Target, a DUF5133 domain-containing protein: MLGPDPKVVRQLLTRYATLRIAQAERHSPAAARELQDVSDTLCMMMGTPRVHDAIARGDALLARTRPATDRADGGSDLPLAV

Starting design, a 90-residue minibinder: SFEAAVAELKEIVEGRMGEPDFGRQVTQQTLAVFLEQKQSPFLDSAIVGKMVPVIEAVRNGKSKEEVVSLGLALIRALEQYIAEERAAAN

The predicted pose of the binder on its target:
């Protein structure tokens, strides 16, 4: 129940990276506002007030559920937490 | 392809510092590498975090030497990623 959906987390992390790159290229108040909104959503979903922690947790989640193209395994590395 | 985009970025950073358009070429090719990585099922936010300083340095008018230094750091990270992906595929 409390586990965030990896597909949603991937979409948010991708959007975050896109907005970071766009802001680096050119300042945009609209992009800055959306970046803050995405950051807030990531923080809420990952259960932390700090976006850097939220990103790290999101990256760790996606690492456990990576597509087979990154590894042959198919993503059972940590789900059981044994 | 992603590897071709990275190779092109490396050629620009290592060989075109003397060209009048150097900063623009670096920024455009960094964006091209990002677009290739964005299409990947795995997005490494640490690599994106090295792209931002390169683009910002060009935008803020930093020296060509500083842009090269940041670009080389980015290229090293991209080449490490490619090597890790190739090892994992075997």
């Amino acid at each position: 129940m409390l586990g965030p959906d990896p597909k949603v987390v991937r979409q948010l992390l991708t959007r975050y990276a896109t907005l970071r790159i766009a802001q680096a290229e050119r300042h945009s108040p609209a992009a800055a506002r959306e970046l803050q909104d995405v950051s807030d959503t990531l923080c809420m979903m990952m259960g932390t007030p700090r976006v850097h922690d939220a990103i790290a947790r999101g990256d760790a989640l996606l690492a456990r559920t990576r597509p087979a193209t990154d590894r042959a395994d198919g993503g059972s590395d940590l789900p059981l937490a044994v | 392809s992603f590897e071709a985009a990275v190779a092109e970025l490396k050629e620009i950073v290592e060989g075109r510092m003397g060209e009048p358009d150097f900063g623009r070429q670096v920024t455009q090719q960094t964006l091209a590498v990002f677009l290739e990585q964005k299409q990947s099922p795995f997005l490494d936010s640490a690599i994106v975090g090295k792209m931002v300083p390169v683009i910002e340095a060009v935008r803020n008018g930093k020296s060509k030497e500083e842009v090269v230094s940041l670009g080389l750091a980015l290229i090293r990270a991209l080449e490490q990623y490619i090597a890790e992906e190739r090892a994992a595929a075997n």

The site is mostly one helical face of the target, running from R10 through L13, T14, A17 and I21 to A24 and E25, with charged ends and a largely nonpolar middle. The binder meets it with its second and third helices and the loop between them. All structures and binding changes here are computed predictions, not measurements. Each variant is made from the best design so far and compared with it.

Is F42R + I55L likely to strengthen binding?

Prediction: No, it is probably neutral. In the starting design, binder loop residue F42 rests against target R66, and binder I55, in the third helix, lies on target I21, A24 and E25. The variant cannot be placed reliably on the target, so its contacts are unknown. Neither substitution is kept.

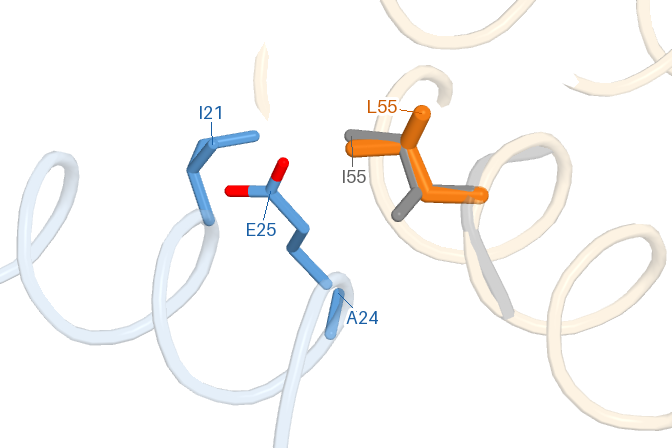
I55L with the variant overlaid on the earlier pose, showing the old side chain in gray, the new one in orange and target I21, A24 and E25 in blue. These views use one predicted model apiece and draw its polar contacts as dashes; the discussion ignores those that don't recur across predictions.

Would the R59K variant be expected to hurt the binder's grip on the target?

Prediction: No, binding should hold steady. Binder R59, in the third helix, hydrogen-bonds to the backbone of target Q23 and A24 and leans on H27. Lysine keeps the charge but only grazes that stretch, which suggests that these hydrogen bonds add little in this design. R59 stays.

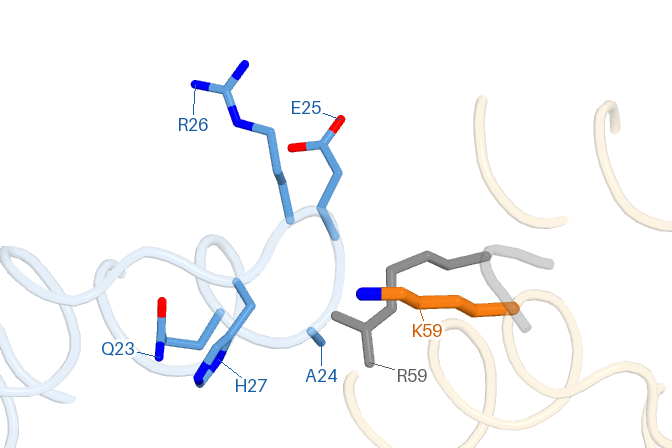
R59K beside target Q23, A24, E25, R26 and H27.

After K64R, is the binder predicted to attach to the target better than before?

Prediction: No, about as before. Binder position 64 lies in the fourth helix, where neither lysine nor arginine makes a lasting contact with the target. The substitution is not carried forward.

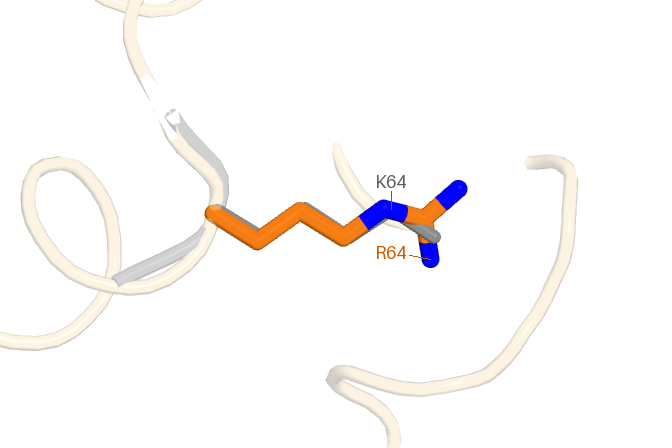
K64R with the old binder overlaid on the new pose and no target residue near enough to draw.

Does K38E + E56H strengthen or weaken the modelled complex?

Prediction: It weakens it. Binder K38, in the second helix, sits against target T14, and binder E56, in the third, against target A24. The variant has no dependable placement, and either the charge reversal or the histidine could be responsible. Both are dropped.

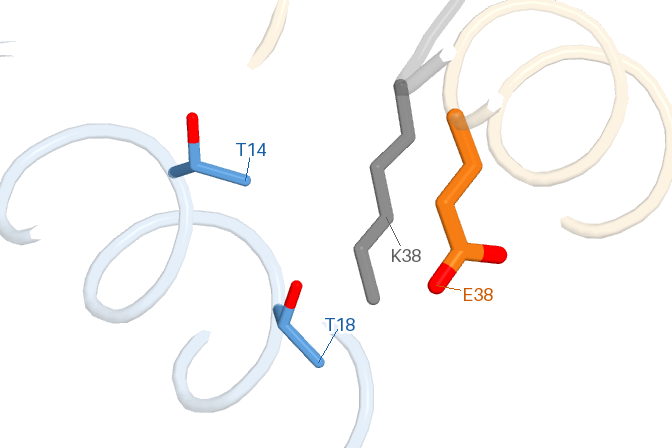
K38E near target T14 and T18.

Is F34I expected to give the target a stronger partner than the best design so far?

Prediction: No, a weaker one. From the binder's second helix, F34 spreads its ring over target A17, T18 and I21. Where the variant sits is uncertain, but a shorter, branched isoleucine plausibly cannot cover the same surface. F34 stays.

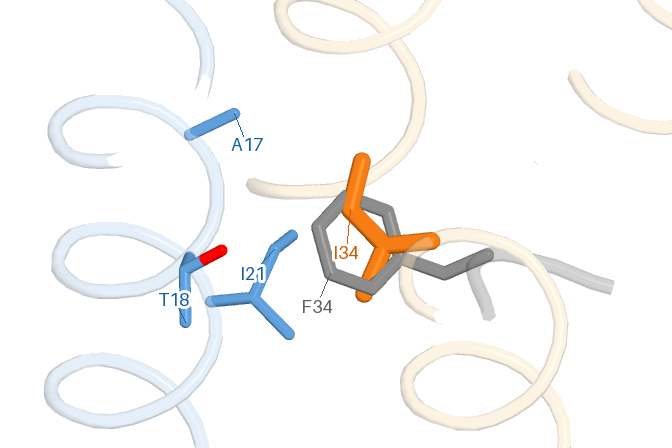
F34I with target A17, T18 and I21.

True or false: A88N would cost the binder some of its predicted binding.

Prediction: False; binding is retained. Binder A88, in the fourth helix, has no consistent partner, and asparagine only brushes target A68. Binder L43 also gains a contact with target A17, without evident benefit. The starting design remains the best so far.

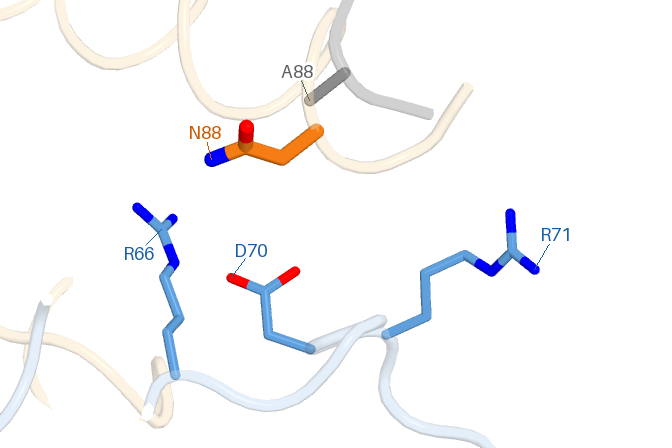
A88N with target R66, D70 and R71.

Is M51K + R59F likely to strengthen binding?

Prediction: No, it probably weakens it. Binder M51, in the third helix, touches target I21, so lysine would bring a charge to a nonpolar contact. Phenylalanine, meanwhile, cannot make the hydrogen bonds from the binder's R59 side chain to target Q23 and A24. Either could matter, and the variant's placement is too uncertain to say more. Neither is kept.

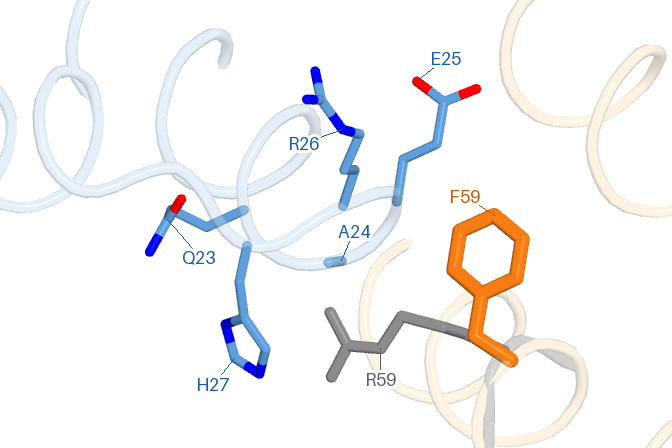
R59F near target Q23 through H27, with the variant overlaid on the earlier pose.

Would the F34W + V52D variant hurt the binder's modelled grip?

Prediction: Yes, it would weaken binding. Binder F34 covers target A17, T18 and I21, while V52, in the binder's third helix, meets target R20 and A24. Tryptophan may be too bulky, or aspartate may be costly to shield from water, but with no trustworthy structure these remain guesses. The pair is discarded.

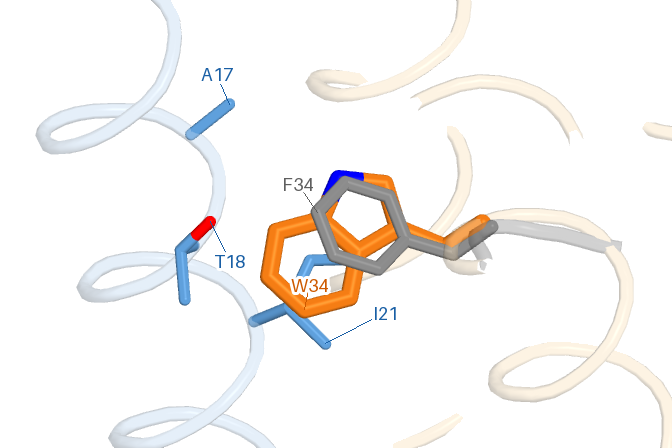
F34W by target A17, T18 and I21, with the variant overlaid on the earlier pose.

After L31K, should the binder be expected to attach better than before?

Prediction: Yes, it attaches far better. Binder L31, in the second helix, only skims target I21 and E25. Lysine lies against E25 and forms a salt bridge with it. Elsewhere, binder K38 and S40 gain backbone hydrogen bonds to target R10, and binder R59 settles against target E25.

A complementary charge at one end of the site seems to help seat the binder along its whole length. L31K is carried forward.

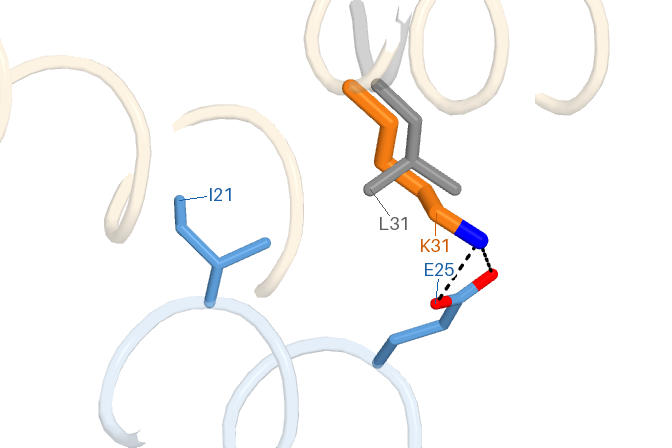
L31K beside target I21 and E25.

Does S40Q + F42R strengthen or weaken the predicted complex?

Prediction: It strengthens it. In the binder's loop, Q40 preserves the backbone hydrogen bond that serine makes to target R10. Position 42 moves from target L62 to target R66, even though this puts like charges together. Farther away, binder R59 gains a hydrogen bond to the backbone of target Q23 and a contact with A24.

The loop contacts do not readily explain the gain, and neither substitution can be credited alone. Both join L31K in the best design so far.

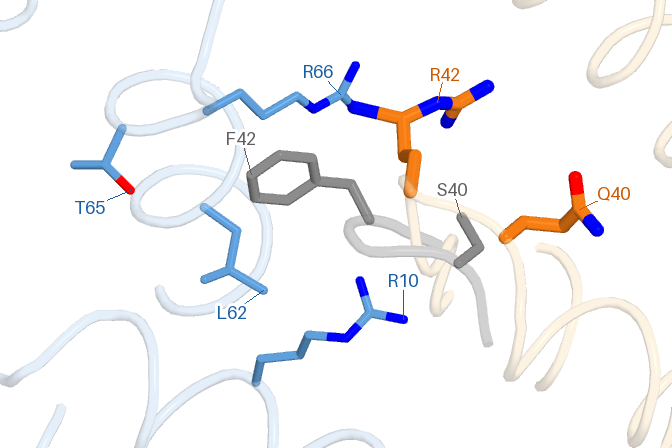
S40Q + F42R with target R10, L62, T65 and R66.

Is R42E + E85D predicted to give the target a stronger partner?

Prediction: No, a far weaker one. Binder E42 replaces the like-charge pairing with a salt bridge to target R66, while position 85, in the binder's fourth helix, loses its faint touch on R66. Binder D44 also moves away from the like charge of target D59.

These charge changes look helpful, but binder K38 and Q40 lose their backbone hydrogen bonds to target R10. Perhaps the loop shifts toward R66 at the expense of a more useful attachment. Neither substitution is kept.

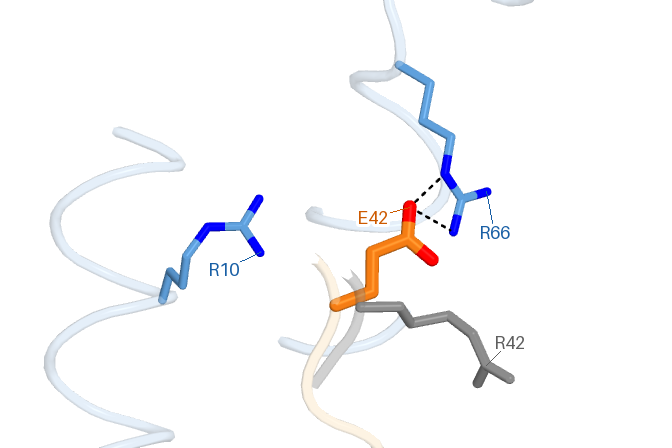
R42E with target R10 and R66.

True or false: V48I is expected to cost the binder some of its binding.

Prediction: False; binding is about the same. Binder V48, in the third helix, contacts target A17 and I21. Isoleucine keeps only A17, while binder L43 gains a contact with target R10. A slightly larger nonpolar side chain appears tolerable but offers no advantage, so V48 stays.

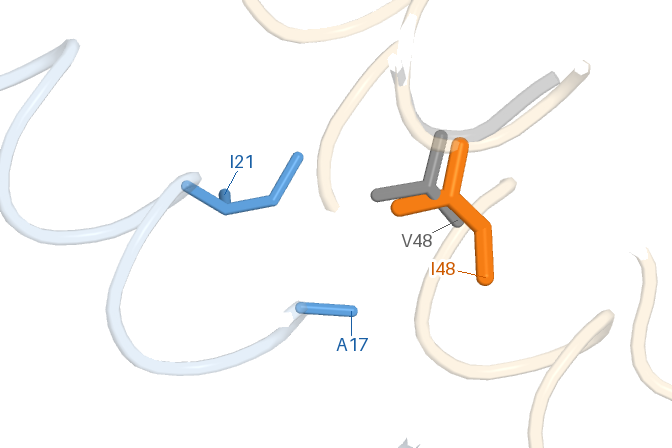
V48I with target A17 and I21.

Is E85Y likely to strengthen binding?

Prediction: No, it probably weakens it. Binder E85 just reaches target R66, and tyrosine finds no stable partner. At the other end of the interface, binder R59 loses its hydrogen bonds to the backbone of target Q23 and A24, along with its packing against A24. The contacts do not show why the effect travels so far. E85 stays.

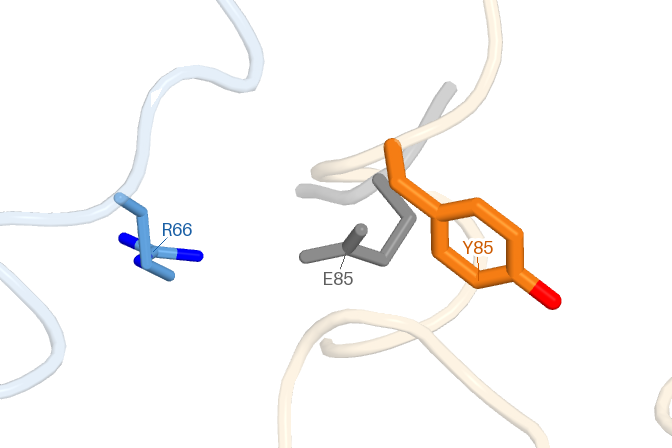
E85Y with target R66.

Would the K38I + S45M variant be expected to loosen the binder's grip?

Prediction: No, it would improve it. Binder I38 keeps lysine's contact with target T14 and its backbone hydrogen bond to R10. In the binder's third helix, S45 offers only a hydrogen bond to target D59, whereas M45 nestles among target L13, Y16, A17, I55 and D59 and makes a backbone hydrogen bond to D59. Binder V48 loses touch with target I21.

A long, flexible, nonpolar side chain suits that largely hydrophobic patch, making methionine a plausible source of the gain, although no variant separates it from K38I. Both are carried forward.

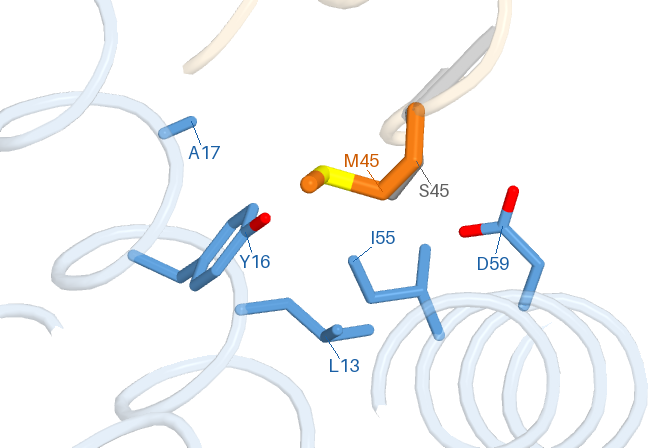
S45M with target L13, Y16, A17, I55 and D59.

After R42D, does the modelled binder attach better than before?

Prediction: No, it attaches far less well. In the best design so far, binder R42 merely grazes target R10. Aspartate lies against target R66 and forms a salt bridge, so the contacts alone do not explain the loss.

This single substitution echoes R42E + E85D and suggests that negative charge is unwelcome at this loop position, even when it finds a partner. R42 stays.

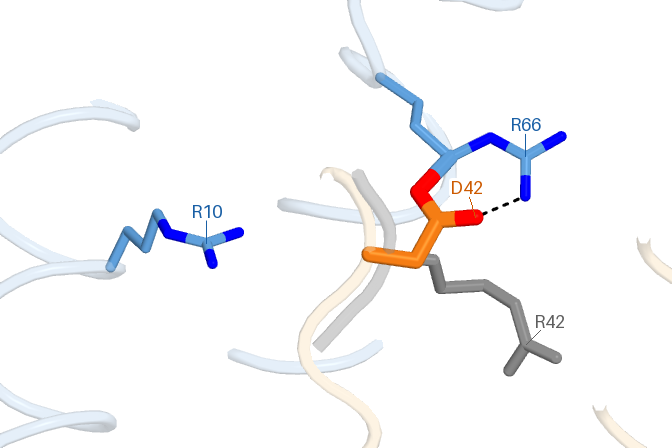
R42D with target R10 and R66.

Does Q40W strengthen or weaken the computed complex?

Prediction: It weakens it greatly. Binder position 40 keeps its backbone hydrogen bond to target R10, so no lost contact accounts for the result. A bulky ring may suit the loop's shape less well than serine or glutamine does. Q40 stays.

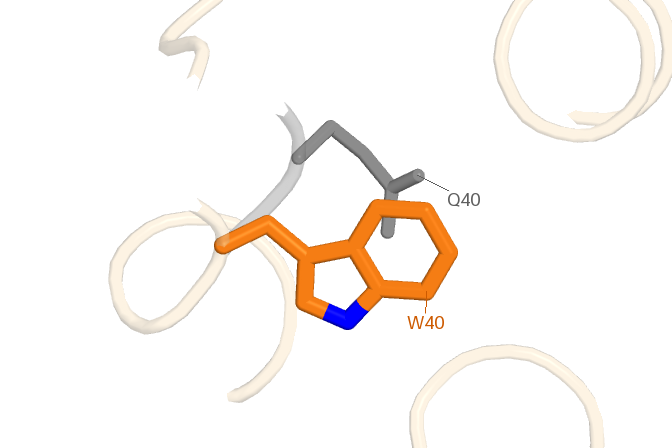
Q40W, with no target residue close enough to draw.

Is F34I + V48W expected to give the target a stronger partner than the best design so far?

Prediction: No, a far weaker one. Binder I34 holds on to target I21 but gives up A17 and T18. Binder W48 reaches target I21 as well as A17, while binder M51 loses its contact with I21. Since F34I alone is unfavorable in the starting design, it probably contributes here, and tryptophan may also crowd its neighbors. Neither is kept.

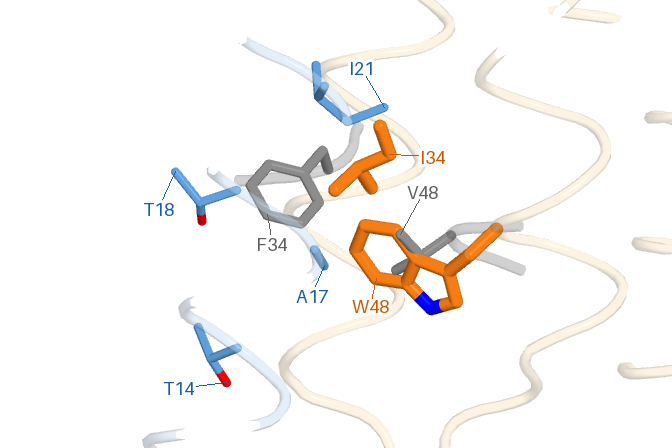
F34I + V48W with target T14, A17, T18 and I21.

The best design overall carries L31K + K38I + S40Q + F42R + S45M. It is predicted to bind far better than the starting design, and its interface is modelled with confidence.

Its sequence: SFEAAVAELKEIVEGRMGEPDFGRQVTQQTKAVFLEQIQQPRLDMAIVGKMVPVIEAVRNGKSKEEVVSLGLALIRALEQYIAEERAAAN

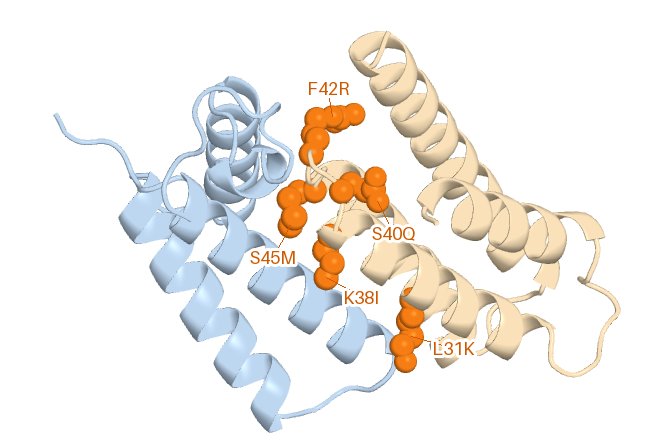
The whole final complex, with the target in pale blue, the binder in pale orange and the side chains that differ from the start as orange spheres.

Against this target, the predictions favor a nonpolar center held between polar attachments. At one end, they favor lysine at binder position 31, paired with target E25, the clearest gain from a single substitution. At the other, binder I38, Q40 and P41 hold target R10 through backbone hydrogen bonds, so the shape of the loop probably matters alongside its side chains.

In the center, they favor phenylalanine at binder position 34, spanning target A17, T18 and I21, with the binder's nonpolar V48, M51, V52 and I55 lining the same helix. Methionine at binder position 45, favored together with I38, extends that surface to target L13, Y16 and I55.

The predictions argue against shrinking binder F34 to isoleucine, and against tryptophan at binder position 40 or tyrosine at 85. New charges at binder positions 51 and 52 are also suspect, although each appears only alongside another substitution. An acidic residue at binder position 42 is strongly disfavored, however attractive its salt bridge to target R66 may look.